# Reshaping a nanobody interface with a YCII-related protein

Target, a YCII-related domain-containing protein from Heterotrichida: MLQSSLQRFKHYLLTYKYVADMAAKRGPHREAHIAYAKAFEPKGLLLGGALQDPIDSGILLFDSDEATVKEYARNDPYTKNGLVTDFTVREIMLAFGTIKPK

Starting nanobody: EVQLVESGGGLVQPGGSLRLSCTTSTSGSRIYGVGWYRQAPGKQRELVASITKDDKIVYADSMKGRFTISRDNARNTVFLEMNNLTTEDTAVYYCNADALDRRGYDHSYWGQGTQVTVSS

Predicted structure:
């Protein structure tokens, strides 16, 4: 029995749906997006990336609360510049893998 | 890894044309997009045009109708054809490549740039 009673946050999967031709359109905004994401690594952003062939979706895993993740999505440079057509935030049950919870 | 070599810059008179080349070589990486950017003295670097491996193209609004990006896969080369040049096009032009490494991590690579000078 390690730490079942000490968890304070849940895990949330943020999924972006991107505009058509995202790989070409994100260029001017990519540096700002990465900087924004890196500022949240100490604030619970565990992993982020995009699906390939085509780049049409973003996937971000958070150890945080739902409200924080929704606010993250609303203020993302990709969202602010019209590159995200929709996003969802759903709790994800972590079961296995090499990413370790805090 | 990705290496990029730009060429084709130089001095040209207003109204003239230039063709820039960006030749890429890779070791274990897969390029999925190449772009041309430029930086004039005292200004921020800006996108000129980009092309993906699936031939999706984006141009900056200010380049409309004057610049054409294209790719020759046999030579691993991306071209920027620049027509009807003005002094406002004077800048260092940079090639940029986005690539995945063997582990699937995303990396961005920049060339050293090629000078384009438009002067009468």
């Amino acid at each position: 029995m390690l730490q079942s009673s000490l968890q304070r946050f849940k895990h949330y999967l943020l999924t972006y749906k991107y505009v058509a031709d995202m790989a070409a359109k994100r260029g001017p905004h990519r540096e700002a997006h990465i900087a924004y994401a890196k500022a949240f690594e100490p604030k619970g952003l565990l992993l982020g990336g995009a699906l390939q062939d085509p780049i049409d979706s973003g996937i971000l895993l958070f150890d945080s609360d739902e409200a924080t993740v929704k606010e993250y999505a609303r203020n993302d440079p990709y969202t602010k510049n019209g590159l995200v057509t929709d996003f969802t935030v759903r709790e994800i049950m972590l079961a296995f893998g090499t990413i370790k919870p805090k | 890894e990705v290496q990029l070599v730009e060429s084709g810059g130089g001095l040209v008179q207003p109204g003239g044309s230039l063709r820039l080349s960006c030749t890429t070589s890779t070791s274990g990486s897969r390029i999925y997009g190449v772009g041309w950017y430029r930086q004039a003295p005292g200004k921020q670097r800006e996108l000129v045009a980009s092309i993906t491996k699936d031939d999706k193209i984006v141009y900056a609004d200010s380049m409309k109708g004057r610049f054409t990006i294209s790719r020759d896969n046999a030579r691993n080369t991306v071209f920027l054809e620049m027509n009807n040049l003005t002094t406002e096009d004077t800048a260092v032009y940079y090639c940029n490549a986005d690539a995945l490494d063997r582990r699937g991590y995303d990396h961005s690579y920049w060339g050293q740039g090629t000078q384009v000078t438009v002067s009468s």

The site centers on a helical stretch of the target, from A23 to E31, together with loop residues D21, Q52, D53 and I55. Small alanines and a proline offer nonpolar surface, while R26, R30, E31 and D53 offer charges to pair with.

All structures and outcomes here are computed, and none is measured. Both chains are numbered sequentially, with no antibody numbering scheme. Each round makes substitutions in the nanobody and compares the variant with the parent, the best design so far.

## Round 1: Y32G and L100I

In CDR1, Y32 hydrogen-bonds to target R26 and lies against R26 and I55. In CDR3, L100 touches target Q52. Once Y32G and L100I are adopted, the binder is predicted to hold the target far more loosely.

No reliable pose emerges. Glycine removes the whole side chain and isoleucine moves a branch toward the backbone, so either could be responsible. The starting design remains the parent.

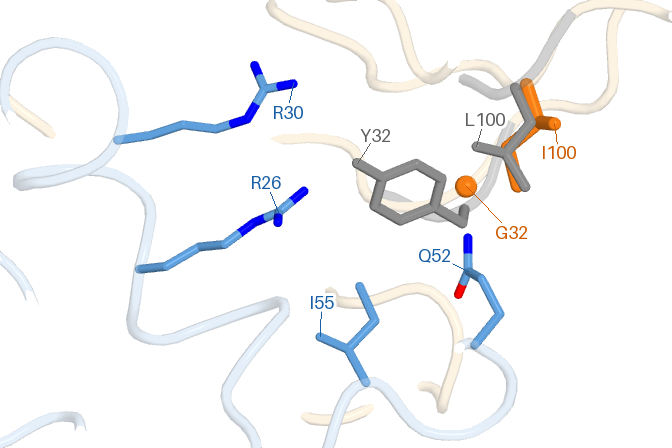
Y32G and L100I overlaid on the parent's pose, with old side chains gray, new ones orange and target R26, R30, Q52 and I55 blue. These views use one predicted model apiece and draw its polar contacts as dashes; the text counts only contacts that most of the models share.

## Round 2: V58M and L100N

V58 in CDR2 rests on target A24, and L100 on Q52. There is reason to expect that V58M with L100N makes binding much weaker.

The complex cannot be modelled with confidence. Methionine is longer than valine and asparagine more polar than leucine, but this pair cannot separate their effects. Neither is kept.

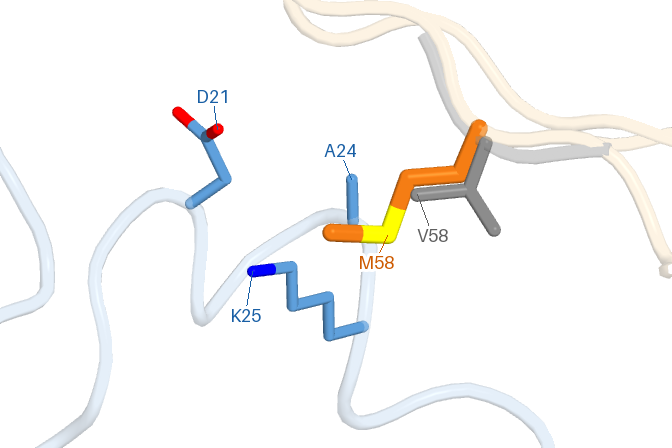
V58M overlaid on the parent's pose beside target D21, A24 and K25.

## Round 3: V58P

Proline alone now replaces the valine that meets target A24. The predicted effect of V58P on binding is strongly unfavorable.

The variant has no dependable pose. Proline lacks a backbone NH and restricts the chain, which may distort this edge of CDR2. V58 stays.

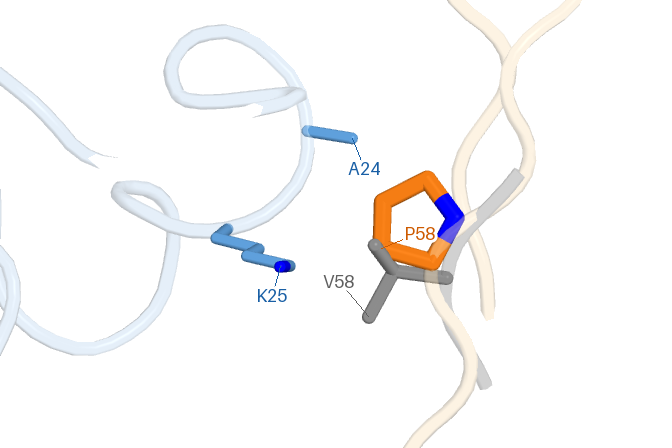
V58P overlaid on the parent's pose near target A24 and K25.

## Round 4: H107L

H107 in CDR3 has no consistent contact with the target. With H107L in place, the binder is predicted to bind about as before.

The leucine only grazes target R30. Binder L47 gains contact with A24 and D98 a salt bridge with R26, while L100 leaves Q52. Position 107 seems peripheral enough to tolerate the change, but the parent is retained.

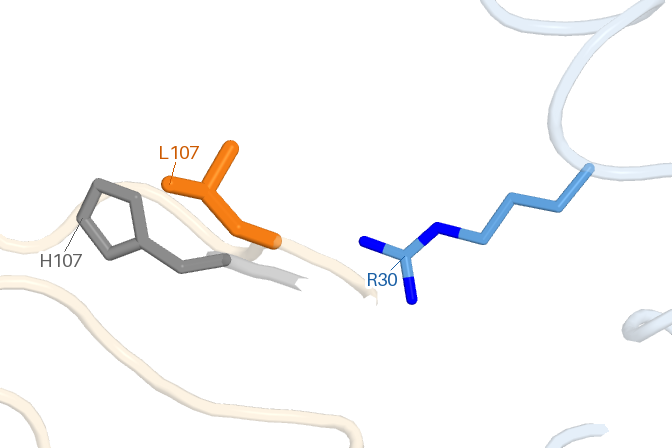
H107L beside target R30.

## Round 5: S50D

S50 in CDR2 hydrogen-bonds to the backbone of target A24. S50D can be expected to weaken binding greatly.

No credible complex results. Aspartate probably cannot replace serine's hydroxyl as a hydrogen-bond donor, and a charge is costly to bury against alanine. The serine is kept.

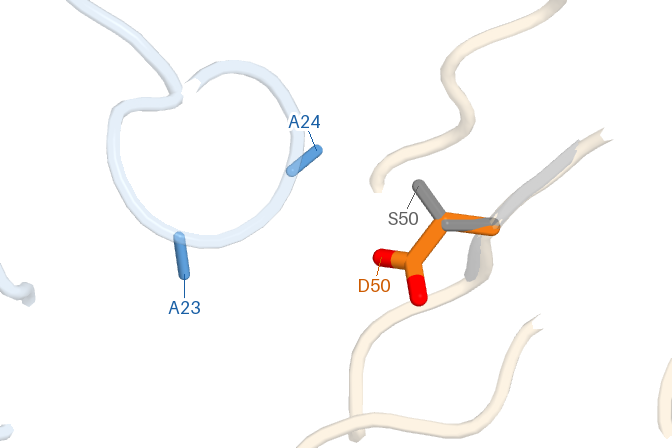
S50D overlaid on the parent's pose near target A23 and A24.

## Round 6: Y32F

Y32F keeps the ring that lies against target R26 and I55 but removes the hydroxyl. Its computed effect on binding is highly unfavorable.

The pose becomes uncertain. In this parent the hydroxyl appears to matter, perhaps through the hydrogen bond to R26. Y32 stays.

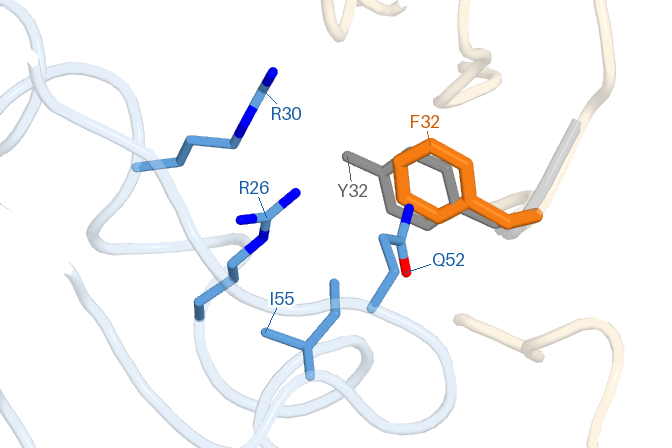
Y32F overlaid on the parent's pose among target R26, R30, Q52 and I55.

## Round 7: K56H and S108G

K56 in CDR2 leans on target D21, and S108 in CDR3 brushes R30. Once K56H and S108G are made, the modelled binder grips the target much more loosely.

It finds no settled position. Histidine gives up lysine's reach and most of its charge near an aspartate, while glycine may loosen CDR3. The blame cannot be assigned, and both are dropped.

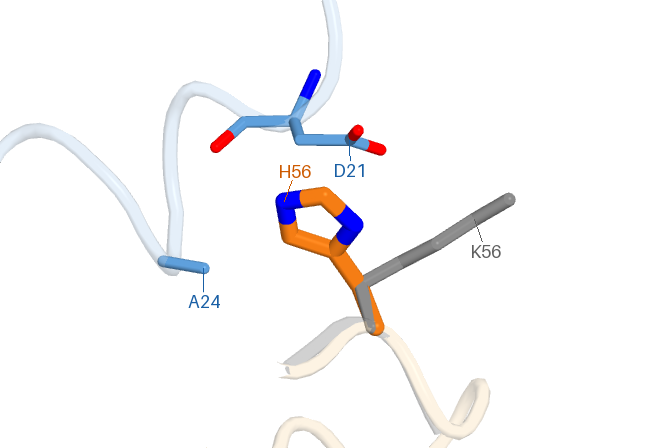
K56H overlaid on the parent's pose near target D21 and A24.

## Round 8: Y32F and L100F

Phenylalanine replaces both Y32, which contacts target R26 and I55, and L100, which contacts Q52. There is reason to expect far weaker binding from the pair.

The pose is again unreliable. Y32F has this effect by itself, so all we learn about L100F is that it provides no rescue. The parent is unchanged.

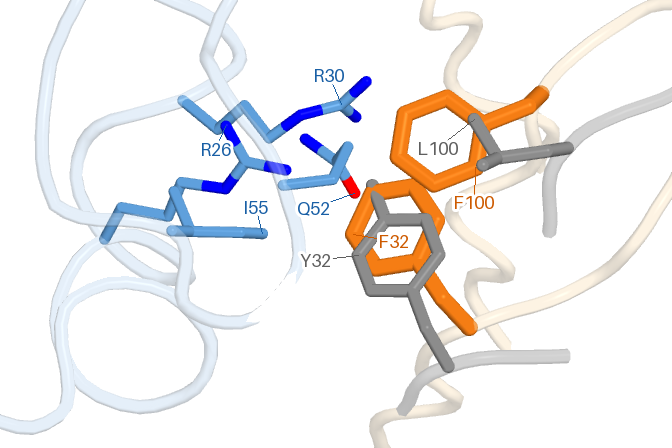
Y32F and L100F with target R26, R30, Q52 and I55.

## Round 9: L100N

L100N now stands alone, at the contact with target Q52. Its predicted effect on binding is strongly unfavorable.

No trustworthy pose is found. An amide might seem a good match for glutamine, but leucine's nonpolar shape apparently serves better. This substitution could account for round 2 without any harm from V58M. L100 stays.

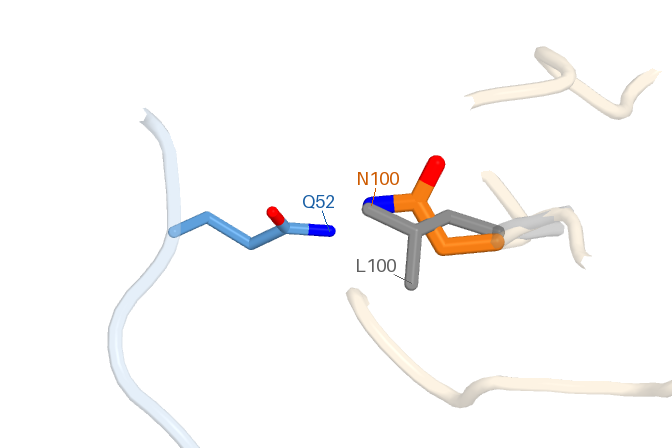
L100N overlaid on the parent's pose beside target Q52.

## Round 10: K56W and V58M

K56 touches target D21, and V58 touches A24. Carrying K56W and V58M, the binder is predicted to bind far more loosely.

Its placement is unresolved. The added bulk may crowd CDR2, or the lost positive charge near D21 may matter. Neither substitution is isolated, and neither is kept.

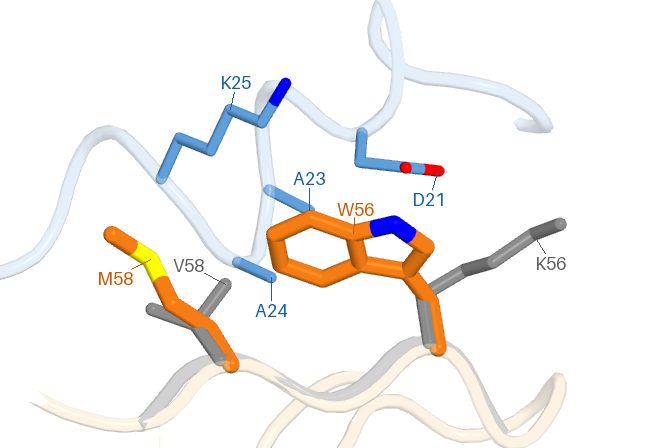
K56W and V58M overlaid on the parent's pose near target D21, A23, A24 and K25.

## Round 11: D98A

D98 in CDR3 forms a salt bridge with target R30. We can expect D98A to make binding much weaker.

The variant lacks a convincing pose. Alanine cannot pair with arginine, which suggests that the negative charge helps anchor CDR3. D98 is retained.

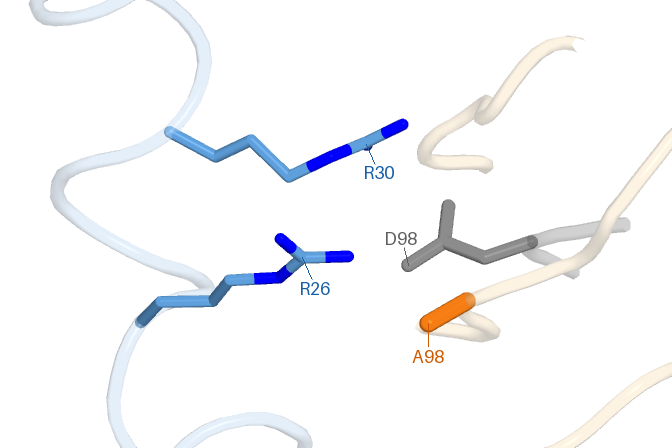
D98A with target R26 and R30.

## Round 12: Y32T

Y32T puts a short, hydroxyl-bearing side chain in place of the tyrosine that meets target R26 and I55. The computed effect on binding is very unfavorable.

No stable placement emerges. Threonine probably cannot reach as far or cover the same surface. Taken with Y32F, this suggests that the parent uses both ring and hydroxyl, and Y32 stays.

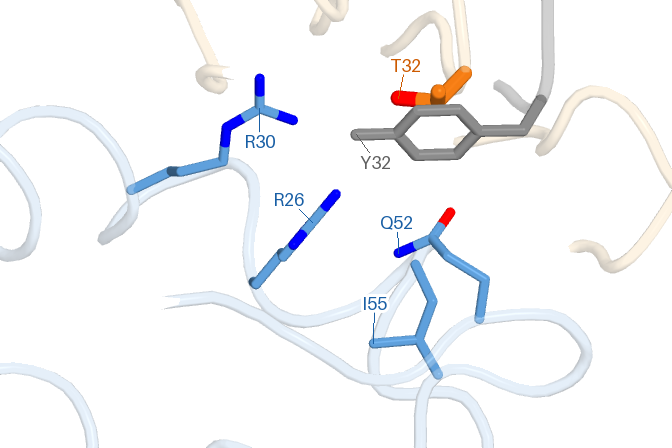
Y32T with target R26, R30, Q52 and I55.

## Round 13: G33Y and I57T

Neither G33 in CDR1 nor I57 in CDR2 makes steady contact with the target. Once G33Y and I57T are adopted, the binder is predicted to bind far more tightly.

Y33 lies across target A23, A24 and G27, while T57 still makes no lasting contact. These small target residues plausibly leave room for a side chain that glycine could not supply. An indirect benefit from I57T is also possible, so the credit belongs to the pair. This variant becomes the parent.

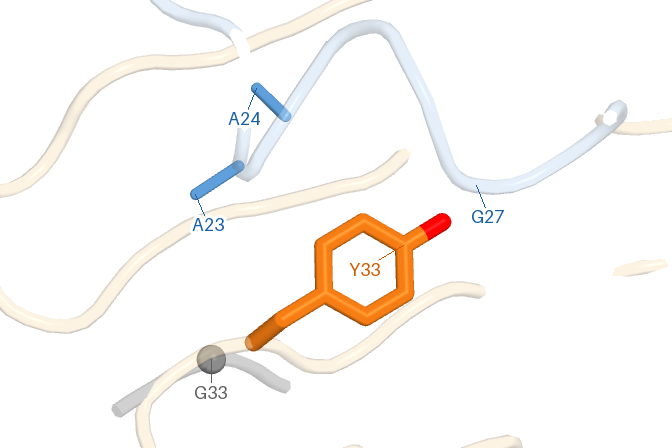
G33Y beside target A23, A24 and G27.

## Round 14: S50K

In the new parent, S50 only skims target A24. There is reason to expect that S50K makes binding much weaker.

No well-defined complex forms in the prediction. Since aspartate also fares badly here, the position likely has little room for a larger, charged side chain of either sign. S50 stays.

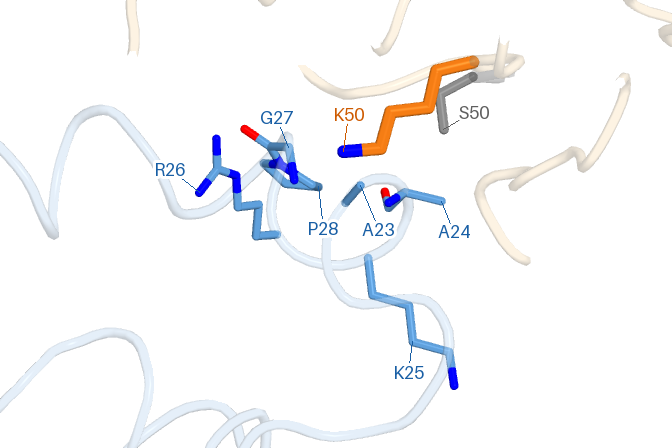
S50K overlaid on the parent's pose along target A23 to P28.

## Round 15: D98K and L100F

D98 lies against target R30 and forms a salt bridge with it, while L100 touches Q52. The predicted effect of D98K with L100F is strongly unfavorable.

The pose is indeterminate. Lysine would face arginine with a like charge, a plausible cause given D98A, although L100F may contribute. Both are discarded.

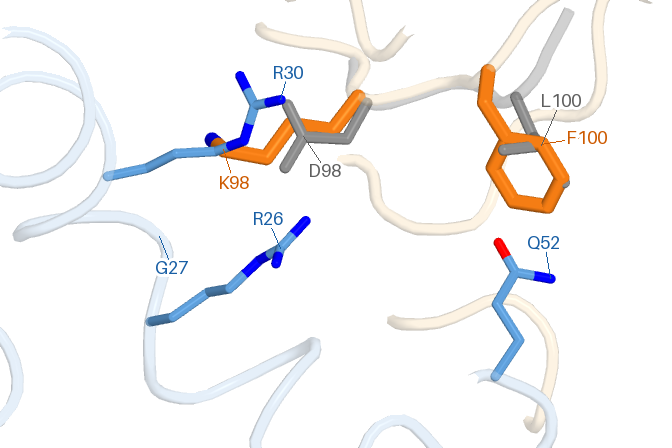
D98K and L100F overlaid on the parent's pose near target R26, G27, R30 and Q52.

## Round 16: Y33V

Y33 covers target A23, A24 and G27. With Y33V, the modelled binder holds the target about as well as before.

Valine makes only glancing contact with A23 and A24, and framework Y37 loses a hydrogen bond to the G27 backbone. In possible compensation, binder S50 hydrogen-bonds to the A24 backbone, V58 reaches K25 and D98 pairs with R26. The gain in round 13 therefore seems not to require an aromatic ring. The parent keeps Y33.

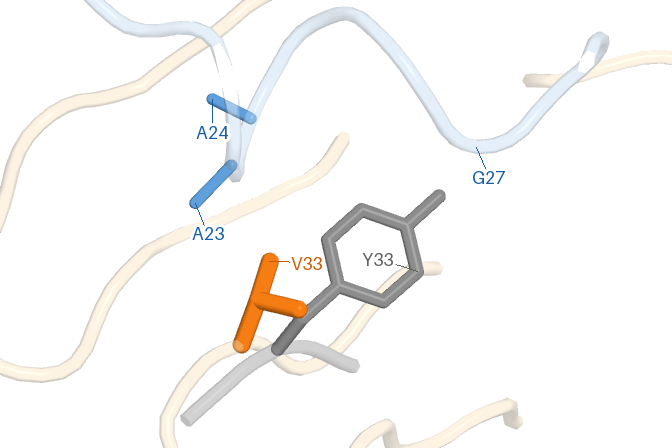
Y33V beside target A23, A24 and G27.

## Round 17: T52S

T52 in CDR2 sits against target A23 and A24. There is reason to expect that T52S makes binding stronger.

Serine keeps both contacts. Binder S50 regains its hydrogen bond to the A24 backbone, V58 reaches K25 and D98 gains a salt bridge with R26. Meanwhile Y32 loses its hydrogen bond to R26, D106 its salt bridge with R26, and D98 its packing against R30.

Removing a methyl group may let CDR2 settle better on the helix. Round 16 gains the same contacts without improving, however, so they are not a full explanation. T52S joins the parent.

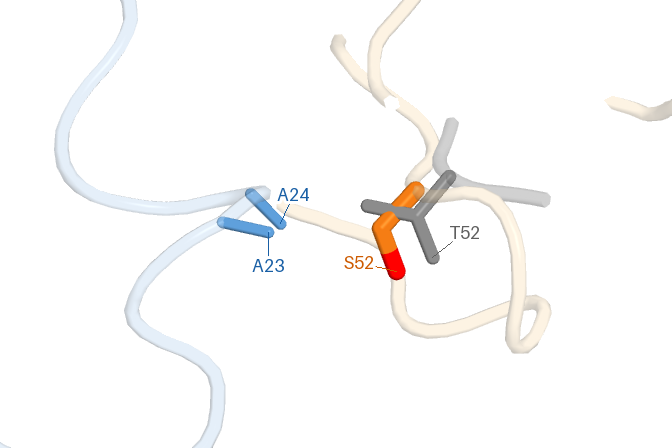
T52S beside target A23 and A24.

## Round 18: Y32W and L100F

Y32 now rests on target R26 and I55 without a hydrogen bond, and L100 still touches Q52. The computed effect of Y32W with L100F on binding is highly unfavorable.

W32 keeps the old contacts and adds A23, F100 still meets Q52, and binder D106 regains its salt bridge with R26. These contacts do not explain the decline, though either larger ring might strain the fit. Neither is kept.

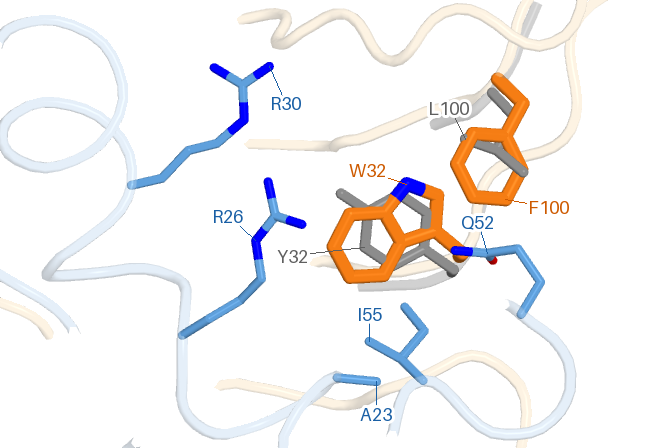
Y32W and L100F with target A23, R26, R30, Q52 and I55.

## Round 19: S108T

S108 lies against target R30 in this parent. Once S108T is adopted, the binder is predicted to bind far more loosely.

T108 hydrogen-bonds to R30. Binder Y32 recovers its hydrogen bond to R26, D106 its salt bridge with R26, and D98 its packing on R30. However, Y32 no longer packs against R26, and S52 leaves A23 and A24. The extra methyl may shift the binder off the helix, at a cost the polar contacts do not repay. S108 stays.

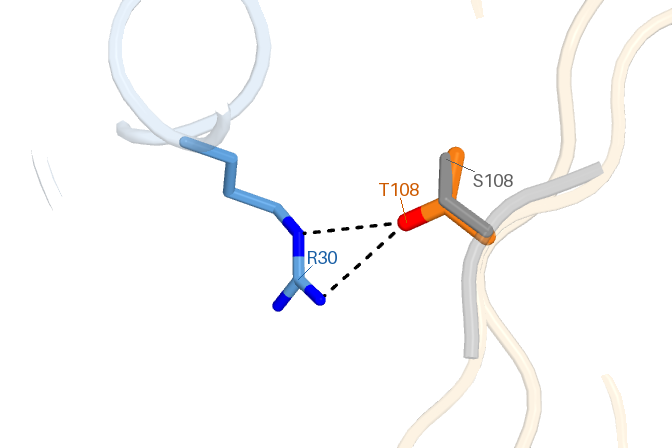
S108T beside target R30.

## The resulting design

The best design carries G33Y, T52S and I57T: EVQLVESGGGLVQPGGSLRLSCTTSTSGSRIYYVGWYRQAPGKQRELVASISKDDKTVYADSMKGRFTISRDNARNTVFLEMNNLTTEDTAVYYCNADALDRRGYDHSYWGQGTQVTVSS

It is predicted to bind far better than the starting nanobody, and its interface is modelled with confidence.

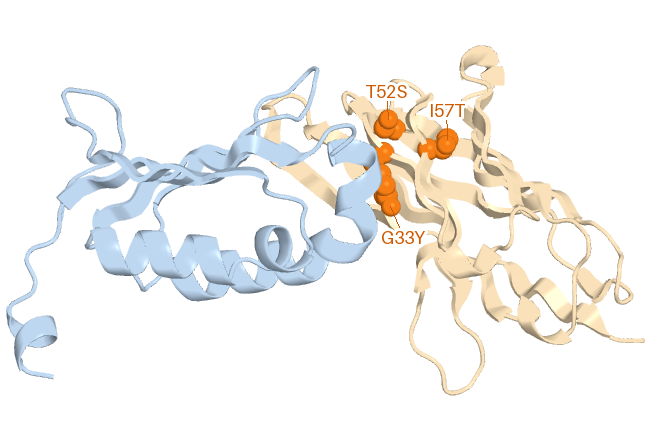
The final complex, with the target pale blue, the binder pale orange and the side chains that differ from the start as orange spheres.

## What this target wants from a binder

The predictions favor a close, uncharged fit over target A23, A24 and G27. Binder S50 hydrogen-bonds to the A24 backbone, S52 fits against both alanines, and V58 covers A24 and K25. With T57 present, tyrosine and valine serve about equally at position 33. Framework Y37 and L47 rest on target P28, and Y37 also hydrogen-bonds to the G27 backbone.

Around this patch, the favored design matches charges. Binder D98 and D106 pair with target R26 and R30, R45 with E31, and K53 with D53, while K56 lies against D21. Of these, only D98 is changed on its own, and its acidic side chain appears important. The predictions also favor keeping tyrosine at 32 against R26 and I55, leucine at 100 against Q52, and serine at 108 against R30.

They argue against a charge at position 50, proline at 58, loss of the acid at 98, asparagine at 100, threonine at 108 and every replacement tried for Y32. Added contacts alone are a poor guide, since a variant can gain hydrogen bonds and salt bridges and still be predicted to bind far more weakly.